# Mutating a nanobody against uroporphyrin-III C-methyltransferase

The target is uroporphyrin-III C-methyltransferase from Bacteroidales, possibly a single domain of it.

Target sequence: MKIQIKIKRVYDEPSESDGLRVLVDKFWPRGVKKIDLPYDIWAKGIVPSDVLRQTFHKDIPTRFDEFAKQYAQELRKSEGFHSFIQDLKTRNTDTLTLLYASRFPKTNHALVLQKEIERVLK

Starting nanobody, numbered sequentially along the chain: DVQLQESGGGLVQAGGSLRLSCAASGSFEIFQSSGWWRQAPGKEREFVARIWGKKIMWLADSVKGRFTISIDSAENTLALQMNRLKPEDTAVYYCFAIDDKDYWGQGTQVTVSS

Backbone model:
Amino acid sequence: MKIQIKIKRVYDEPSESDGLRVLVDKFWPRGVKKIDLPYDIWAKGIVPSDVLRQTFHKDIPTRFDEFAKQYAQELRKSEGFHSFIQDLKTRNTDTLTLLYASRFPKTNHALVLQKEIERVLK
Amino acid sequence: DVQLQESGGGLVQAGGSLRLSCAASGSFEIFQSSGWWRQAPGKEREFVARIWGKKIMWLADSVKGRFTISIDSAENTLALQMNRLKPEDTAVYYCFAIDDKDYWGQGTQVTVSS
Repeated sequence: MKIQIKIKRVYDEPSESDGLRVLVDKFWPRGVKKIDLPYDIWAKGIVPSDVLRQTFHKDIPTRFDEFAKQYAQELRKSEGFHSFIQDLKTRNTDTLTLLYASRFPKTNHALVLQKEIERVLK
Repeated sequence: DVQLQESGGGLVQAGGSLRLSCAASGSFEIFQSSGWWRQAPGKEREFVARIWGKKIMWLADSVKGRFTISIDSAENTLALQMNRLKPEDTAVYYCFAIDDKDYWGQGTQVTVSS
């Protein structure tokens, strides 16, 4: 399966090239009305677990390497992630865009998801 | 399971208009998004238009200003109004809808003569 995996902030302009738009935050983004966000799937089953979020809280950007390792390991054991990948394989899309709210473009959980999805679909 | 059926295709002269419709089978719940793709012979499929709910609409640059996408709540159909058609718009047009699965129609032929 050849699919491009992109990430994009929910606040950035949508593009036709985004393909399947998947929200990967646990909570609805602040300041965005539901009617104003074009998303296709709210993938709550693949977001960081409550335990993992409690461990890192607001320290994800400063402890990103540690967070990324633990989140990736969590995803590899996750039924939610497995189900998401199986569902993705049934869909007719060339591009998936993970939507996230974090203001940190280089140290957010969507980057970890992107890599793990790419690894499994390779 | 939802089935989608397109209608409204046909032959039209360049500069003319057509309105495509897409109907869904069974009990209707509002799809998360729906839209239209097209495929000309020997080419890869091409995005045309997409709508989330009834408010957020997205059109390919090649059809922006000429095509309009909408949902007719009374008939529970997705529509594509195509104005100022060009020969380059000739293709099979497919309705799609996204929810828990991807749903695709069988396609309807649109042929634009010069």

All structures and outcomes here were computed rather than measured, and real binding may differ.

## 1. Q32N and I56V

This variant was predicted to weaken binding, so the starting design remained the baseline. In CDR1, the shorter N32 hydrogen-bonded to the backbone of target D40 instead of Y39 and stopped packing against Y39. In CDR2, V56 kept target D36 and P38 but lost L37. Either shortening may have cost useful reach.

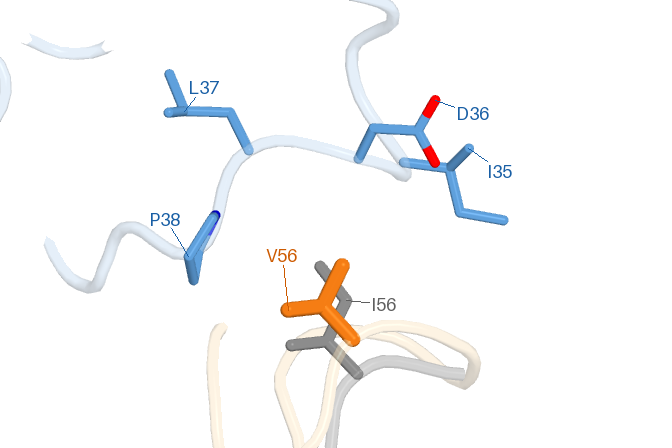
I56V beside target I35, D36, L37 and P38, with the old side chain gray, the new one orange and target residues blue. Throughout, dashed lines are the polar contacts of just the one model drawn; some don't hold up in repeat predictions, and the text doesn't count them.

## 2. G53N and D100G

The modelled interaction got weaker, and neither mutation was kept. N53 gave CDR2 new contacts with target I35 and the K34 backbone, while G100 in CDR3 preserved a backbone hydrogen bond to target R91. However, binder W58, I98 and W104 lost packing elsewhere, perhaps because glycine loosened CDR3.

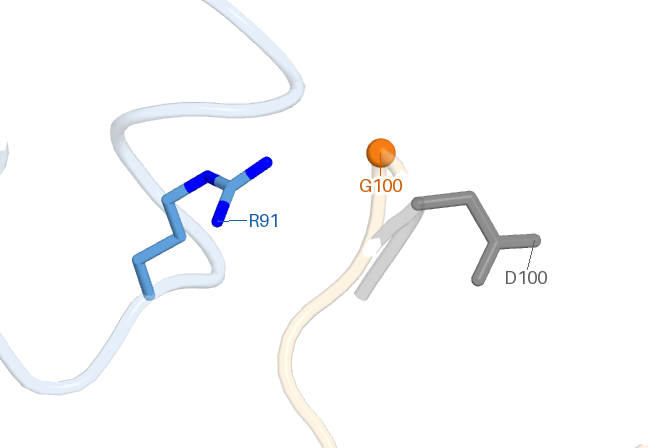
D100G near target R91.

## 3. E29F and K55R

These mutations were expected to enhance affinity and formed the new baseline. R55 in CDR2 retained the salt bridge to target D36 and added packing against I35, plausibly through arginine's greater reach. Position 29 in CDR1 had no stable contact before or after, leaving its contribution unclear.

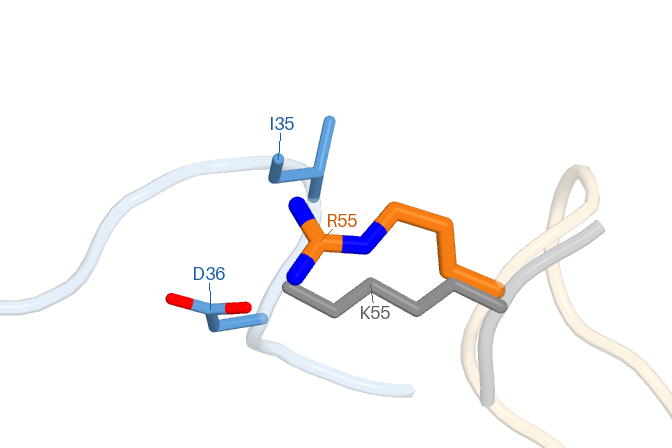
K55R with target I35 and D36.

## 4. R55P and D100N

Binding was predicted to diminish sharply, and the variant was dropped. Proline gave up the salt bridge to target D36 and only grazed I35, whereas N100 kept its backbone bond to target R91. The lost charge pair is a plausible cause, though N100 may have contributed.

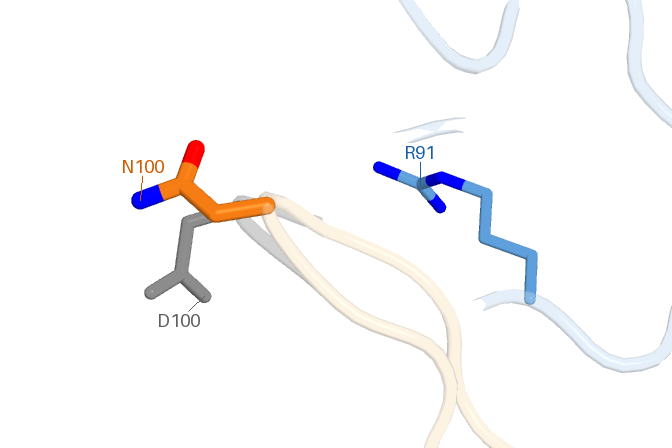
D100N beside target R91.

## 5. Q32P and D102H

This pair was predicted to be very damaging and was discarded. The model could not place the nanobody reliably. Q32 had hydrogen-bonded to the target Y39 backbone, which proline's side chain cannot do, and D102 in CDR3 had engaged target R91 and N92. Either replacement could have been responsible.

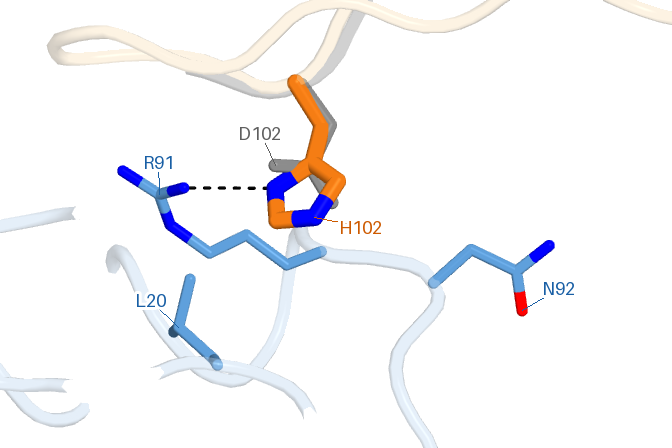
D102H with target L20, R91 and N92.

## 6. W58F and D102L

Expected affinity fell steeply, leaving the baseline unchanged. No dependable binding arrangement emerged. W58 in CDR2 had rested against target P14 and S15, and phenylalanine preserved its aromatic character. Leucine at 102 was the more drastic change, putting a branched hydrocarbon where polar contacts had been.

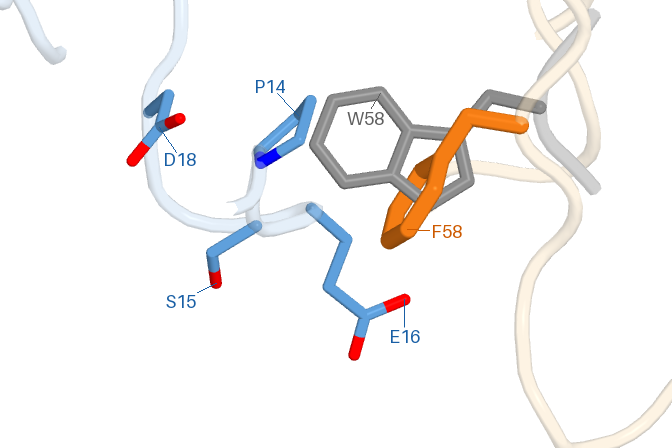
W58F near target P14, S15, E16 and D18.

## 7. I98Y and D100N

The variant was predicted to weaken binding greatly and was set aside. Its position on the target was uncertain. I98 in CDR3 had packed against target L20 and D40, where a tyrosine ring may not fit, although the simultaneous loss of charge at binder position 100 could also matter.

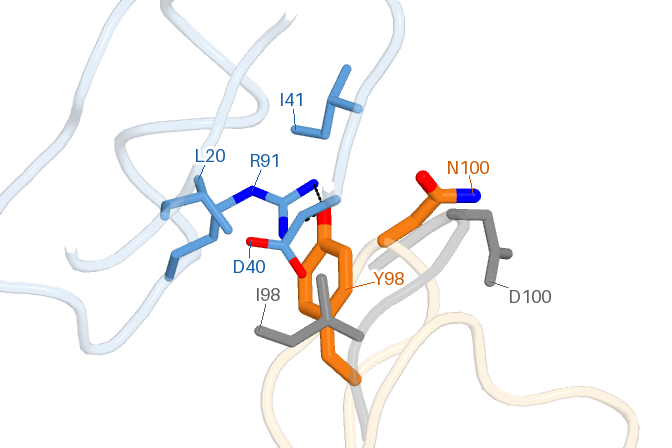
I98Y and D100N with target L20, D40, I41 and R91.

## 8. I56Y and K101L

The modelled interaction got much weaker, so the baseline stood. No credible complex was obtained. I56 had lain along target I35 through P38, while K101 in CDR3 only brushed target R91. Crowding by tyrosine is one possible explanation.

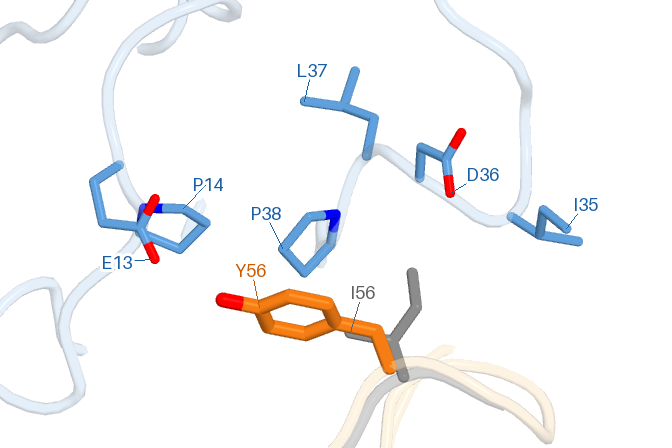
I56Y among target E13, P14, I35, D36, L37 and P38.

## 9. G53N and W58F

Together these were predicted to boost binding, and both joined the baseline. N53 packed against target I35 and hydrogen-bonded to its backbone. F58 kept target P14 and S15 and added E16, to which binder D61 gained a backbone hydrogen bond. Both mutations had appeared in weaker variants, showing why a pair's outcome cannot simply be assigned to each member.

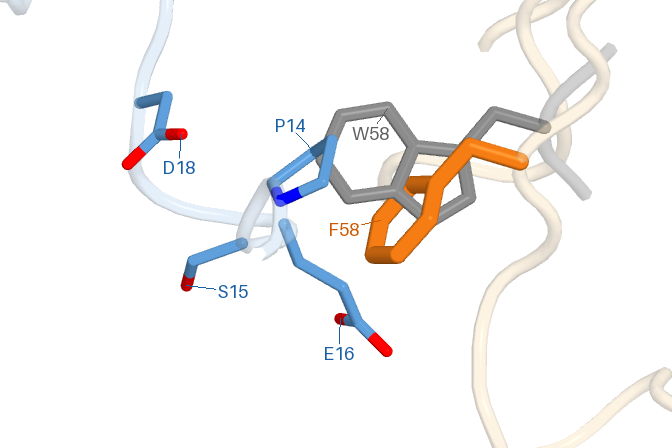
W58F against target P14, S15, E16 and D18.

## 10. R50Q and W52L

A large reduction in affinity was expected, and both CDR2 mutations were rejected. The model found no trustworthy placement. R50 had formed a salt bridge with target D40, while W52 hydrogen-bonded to it and packed against target R21, P38 and Y39. Glutamine lacks the charge and leucine the donor, which probably left D40 poorly partnered.

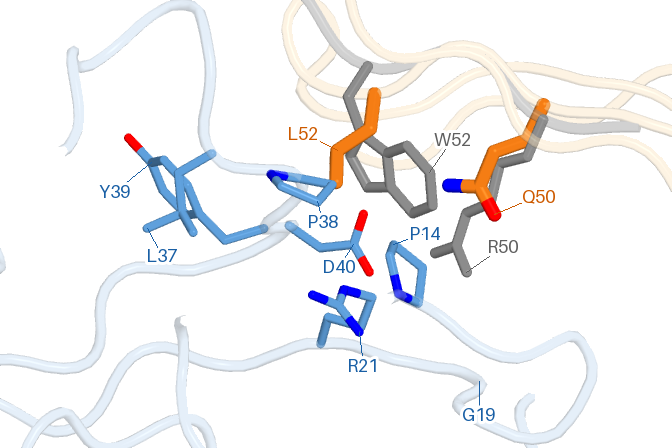
W52L and R50Q, laid onto the earlier design's pose, with target P14, G19, R21 and L37 through D40.

## 11. R50W and I56V

This combination was predicted to be severely damaging and went no further. The binding geometry was unresolved. Tryptophan put a bulky, neutral ring where R50 had reached target D40 and the G19 backbone, a likely mismatch. Valine may also have thinned the packing around target L37.

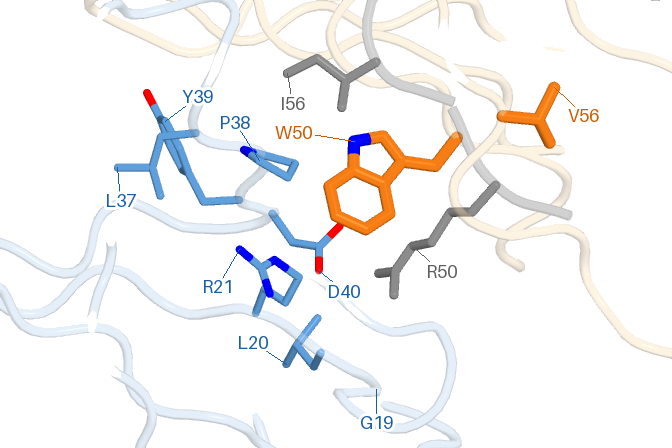
R50W and I56V with target G19 through R21 and L37 through D40.

## 12. R55I and F58N

Predicted binding weakened markedly, and the baseline was retained. The nanobody adopted a different pose, with I55 making no lasting contact and N58 only skimming target P61, K106 and T107. Removing both a salt bridge and aromatic packing may have unseated CDR2.

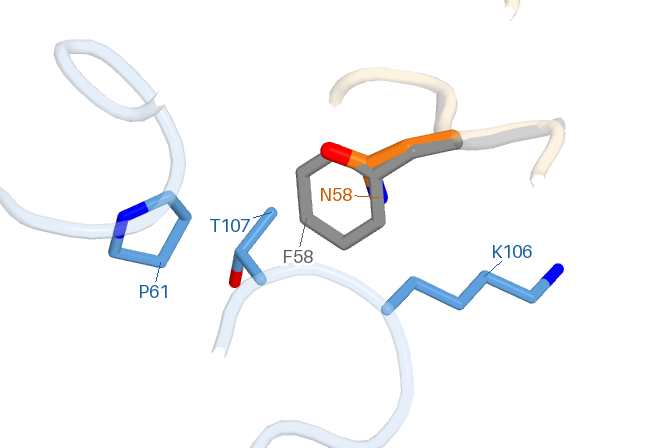
F58N near target P61, K106 and T107, with the old binder laid onto the new pose.

## 13. W52H and F58M

The pair was expected to reduce affinity substantially and was not adopted. H52 still hydrogen-bonded to target D40 but lost R21. M58 touched target E16 and P38 rather than P14 and S15, and binder D61 lost its bond to E16. Broad aromatic surfaces therefore seem to matter here, beyond the hydrogen bond to D40.

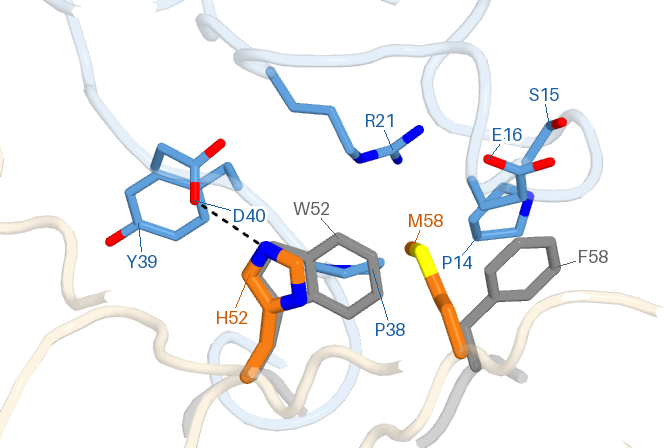
W52H and F58M with target P14 through E16, R21 and P38 through D40.

## 14. N53G and D99T

These changes were predicted to diminish binding and were left behind. Restoring glycine erased the contacts with target I35, and binder D61 and W104 lost contacts too. T99 in CDR3 maintained the backbone bond to target R91. This fits a useful role for N53 without isolating it.

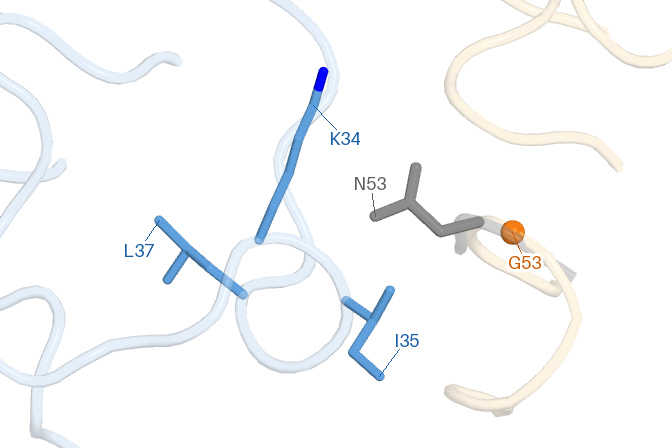
N53G beside target K34, I35 and L37.

## 15. K54R and D102G

The modelled interaction got stronger, making this variant the baseline. The contacts do not readily explain why. R54 in CDR2, like the lysine, had no steady partner. G102 surrendered the salt bridge to target R91 and the bond to N92, and binder D99 lost its bond to R91, although W52 gained packing against target P14. That salt bridge was apparently dispensable.

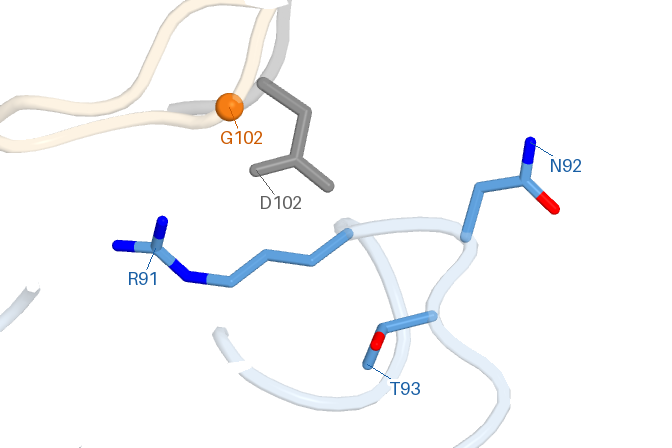
D102G near target R91, N92 and T93.

## 16. R50K and G102S

This variant was predicted to be advantageous and replaced the baseline. K50 preserved both the salt bridge to target D40 and the bond to the G19 backbone. S102 packed against and hydrogen-bonded to target R91, and binder D99 regained its bond there. A small polar side chain may suit this spot, though lysine could share the credit.

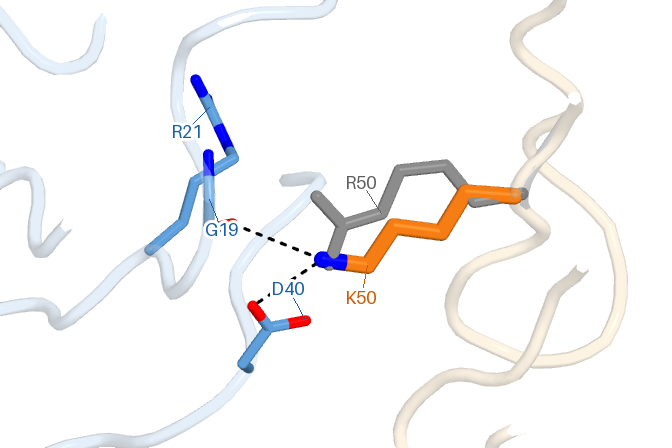
R50K with target G19, R21 and D40.

## 17. S33G and W52F

Binding was predicted to weaken drastically, so neither mutation was carried forward. No reliable pose was found. S33 in CDR1 and W52 had both hydrogen-bonded to target D40, and the replacements lack their side-chain donors. An aromatic ring at 52 evidently could not compensate.

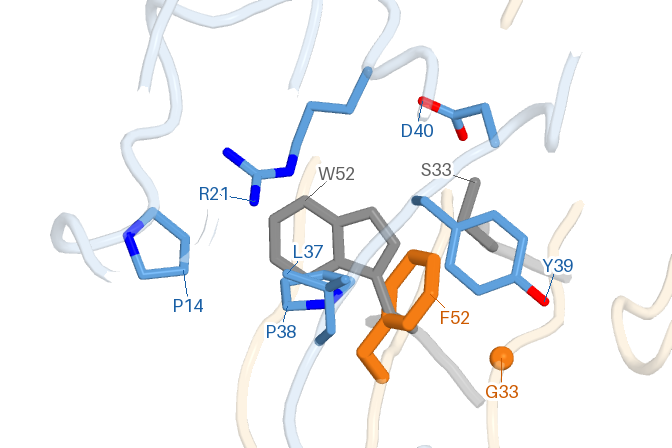
W52F and S33G with target P14, R21 and L37 through D40.

## 18. Q32N and D100N

Expected affinity dropped considerably, and the baseline held. N32 again moved its hydrogen bond from the target Y39 backbone to that of D40, while N100 kept its bond to target R91. Binder R45 lost a salt bridge to target D94, and I56 and D61 also lost contacts, suggesting that small changes disturbed the wider fit.

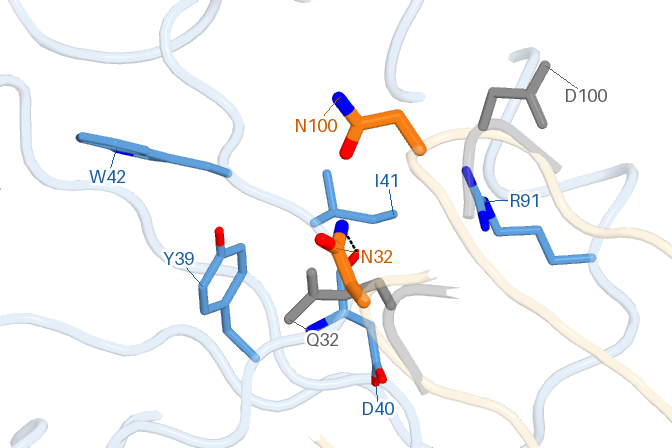
Q32N and D100N with target Y39 through W42 and R91.

## 19. R55L and I98P

The variant was predicted to be highly damaging and was not kept. The model could not settle on a complex. Leucine cannot reproduce R55's salt bridge to target D36, and proline may have distorted CDR3 where I98 packed against target L20 and D40.

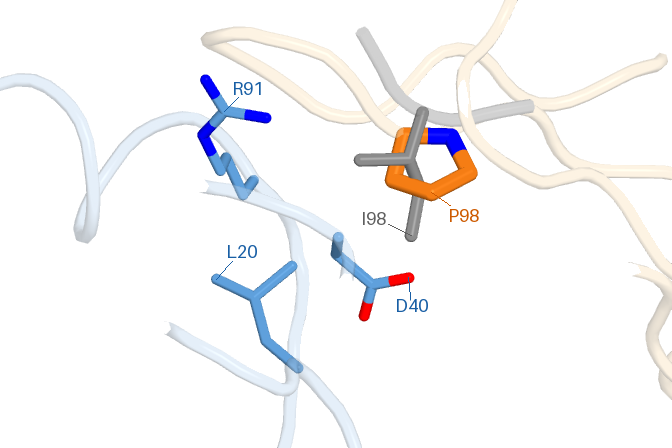
I98P, laid onto the earlier design's pose, with target L20, D40 and R91.

## The best design

Variant 16 was the best overall, with a confidently modelled interface and far stronger predicted binding than the start. It carried E29F, R50K, G53N, K54R, K55R, W58F and D102S.

Final sequence: DVQLQESGGGLVQAGGSLRLSCAASGSFFIFQSSGWWRQAPGKEREFVAKIWNRRIMFLADSVKGRFTISIDSAENTLALQMNRLKPEDTAVYYCFAIDDKSYWGQGTQVTVSS

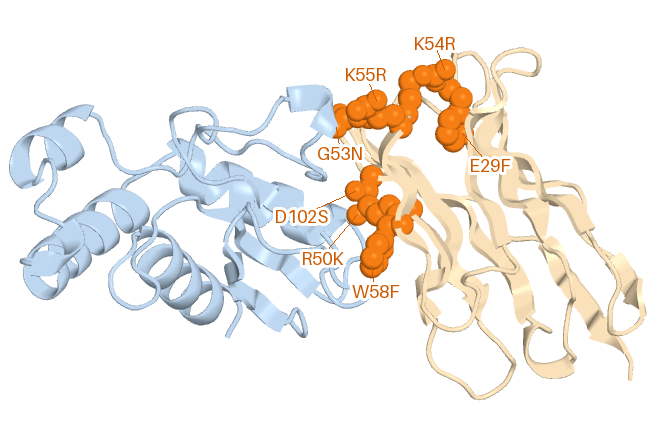
The whole final complex, with the target pale blue, the binder pale orange and side chains that differ from the start as orange spheres.

## What the predictions favor

Mutations came in pairs, so individual preferences are inferences. Around target D40, the predictions favor a positive charge at binder position 50, hydrogen-bond donors at S33 and W52, and glutamine at 32 to reach the neighbouring Y39 backbone.

Along target K34 through P38, they favor binder N53 for backbone hydrogen bonds, R55 for the D36 salt bridge and I56 for packing. Target P14 through E16 suits an aromatic ring at binder position 58, with phenylalanine in the best design.

Near target L20 and R91, the predictions favor binder I98, aspartates at 99 and 100, and a small residue such as serine at 102. Framework residues R45, F47 and W104, never mutated, supplied further contacts with target D94, E16 and N92, respectively.

The changes to avoid are neutral residues at binder positions 50 or 55, loss of donors to target D40, prolines at 32, 55 or 98, tyrosine at 56 or 98, and histidine or leucine at 102.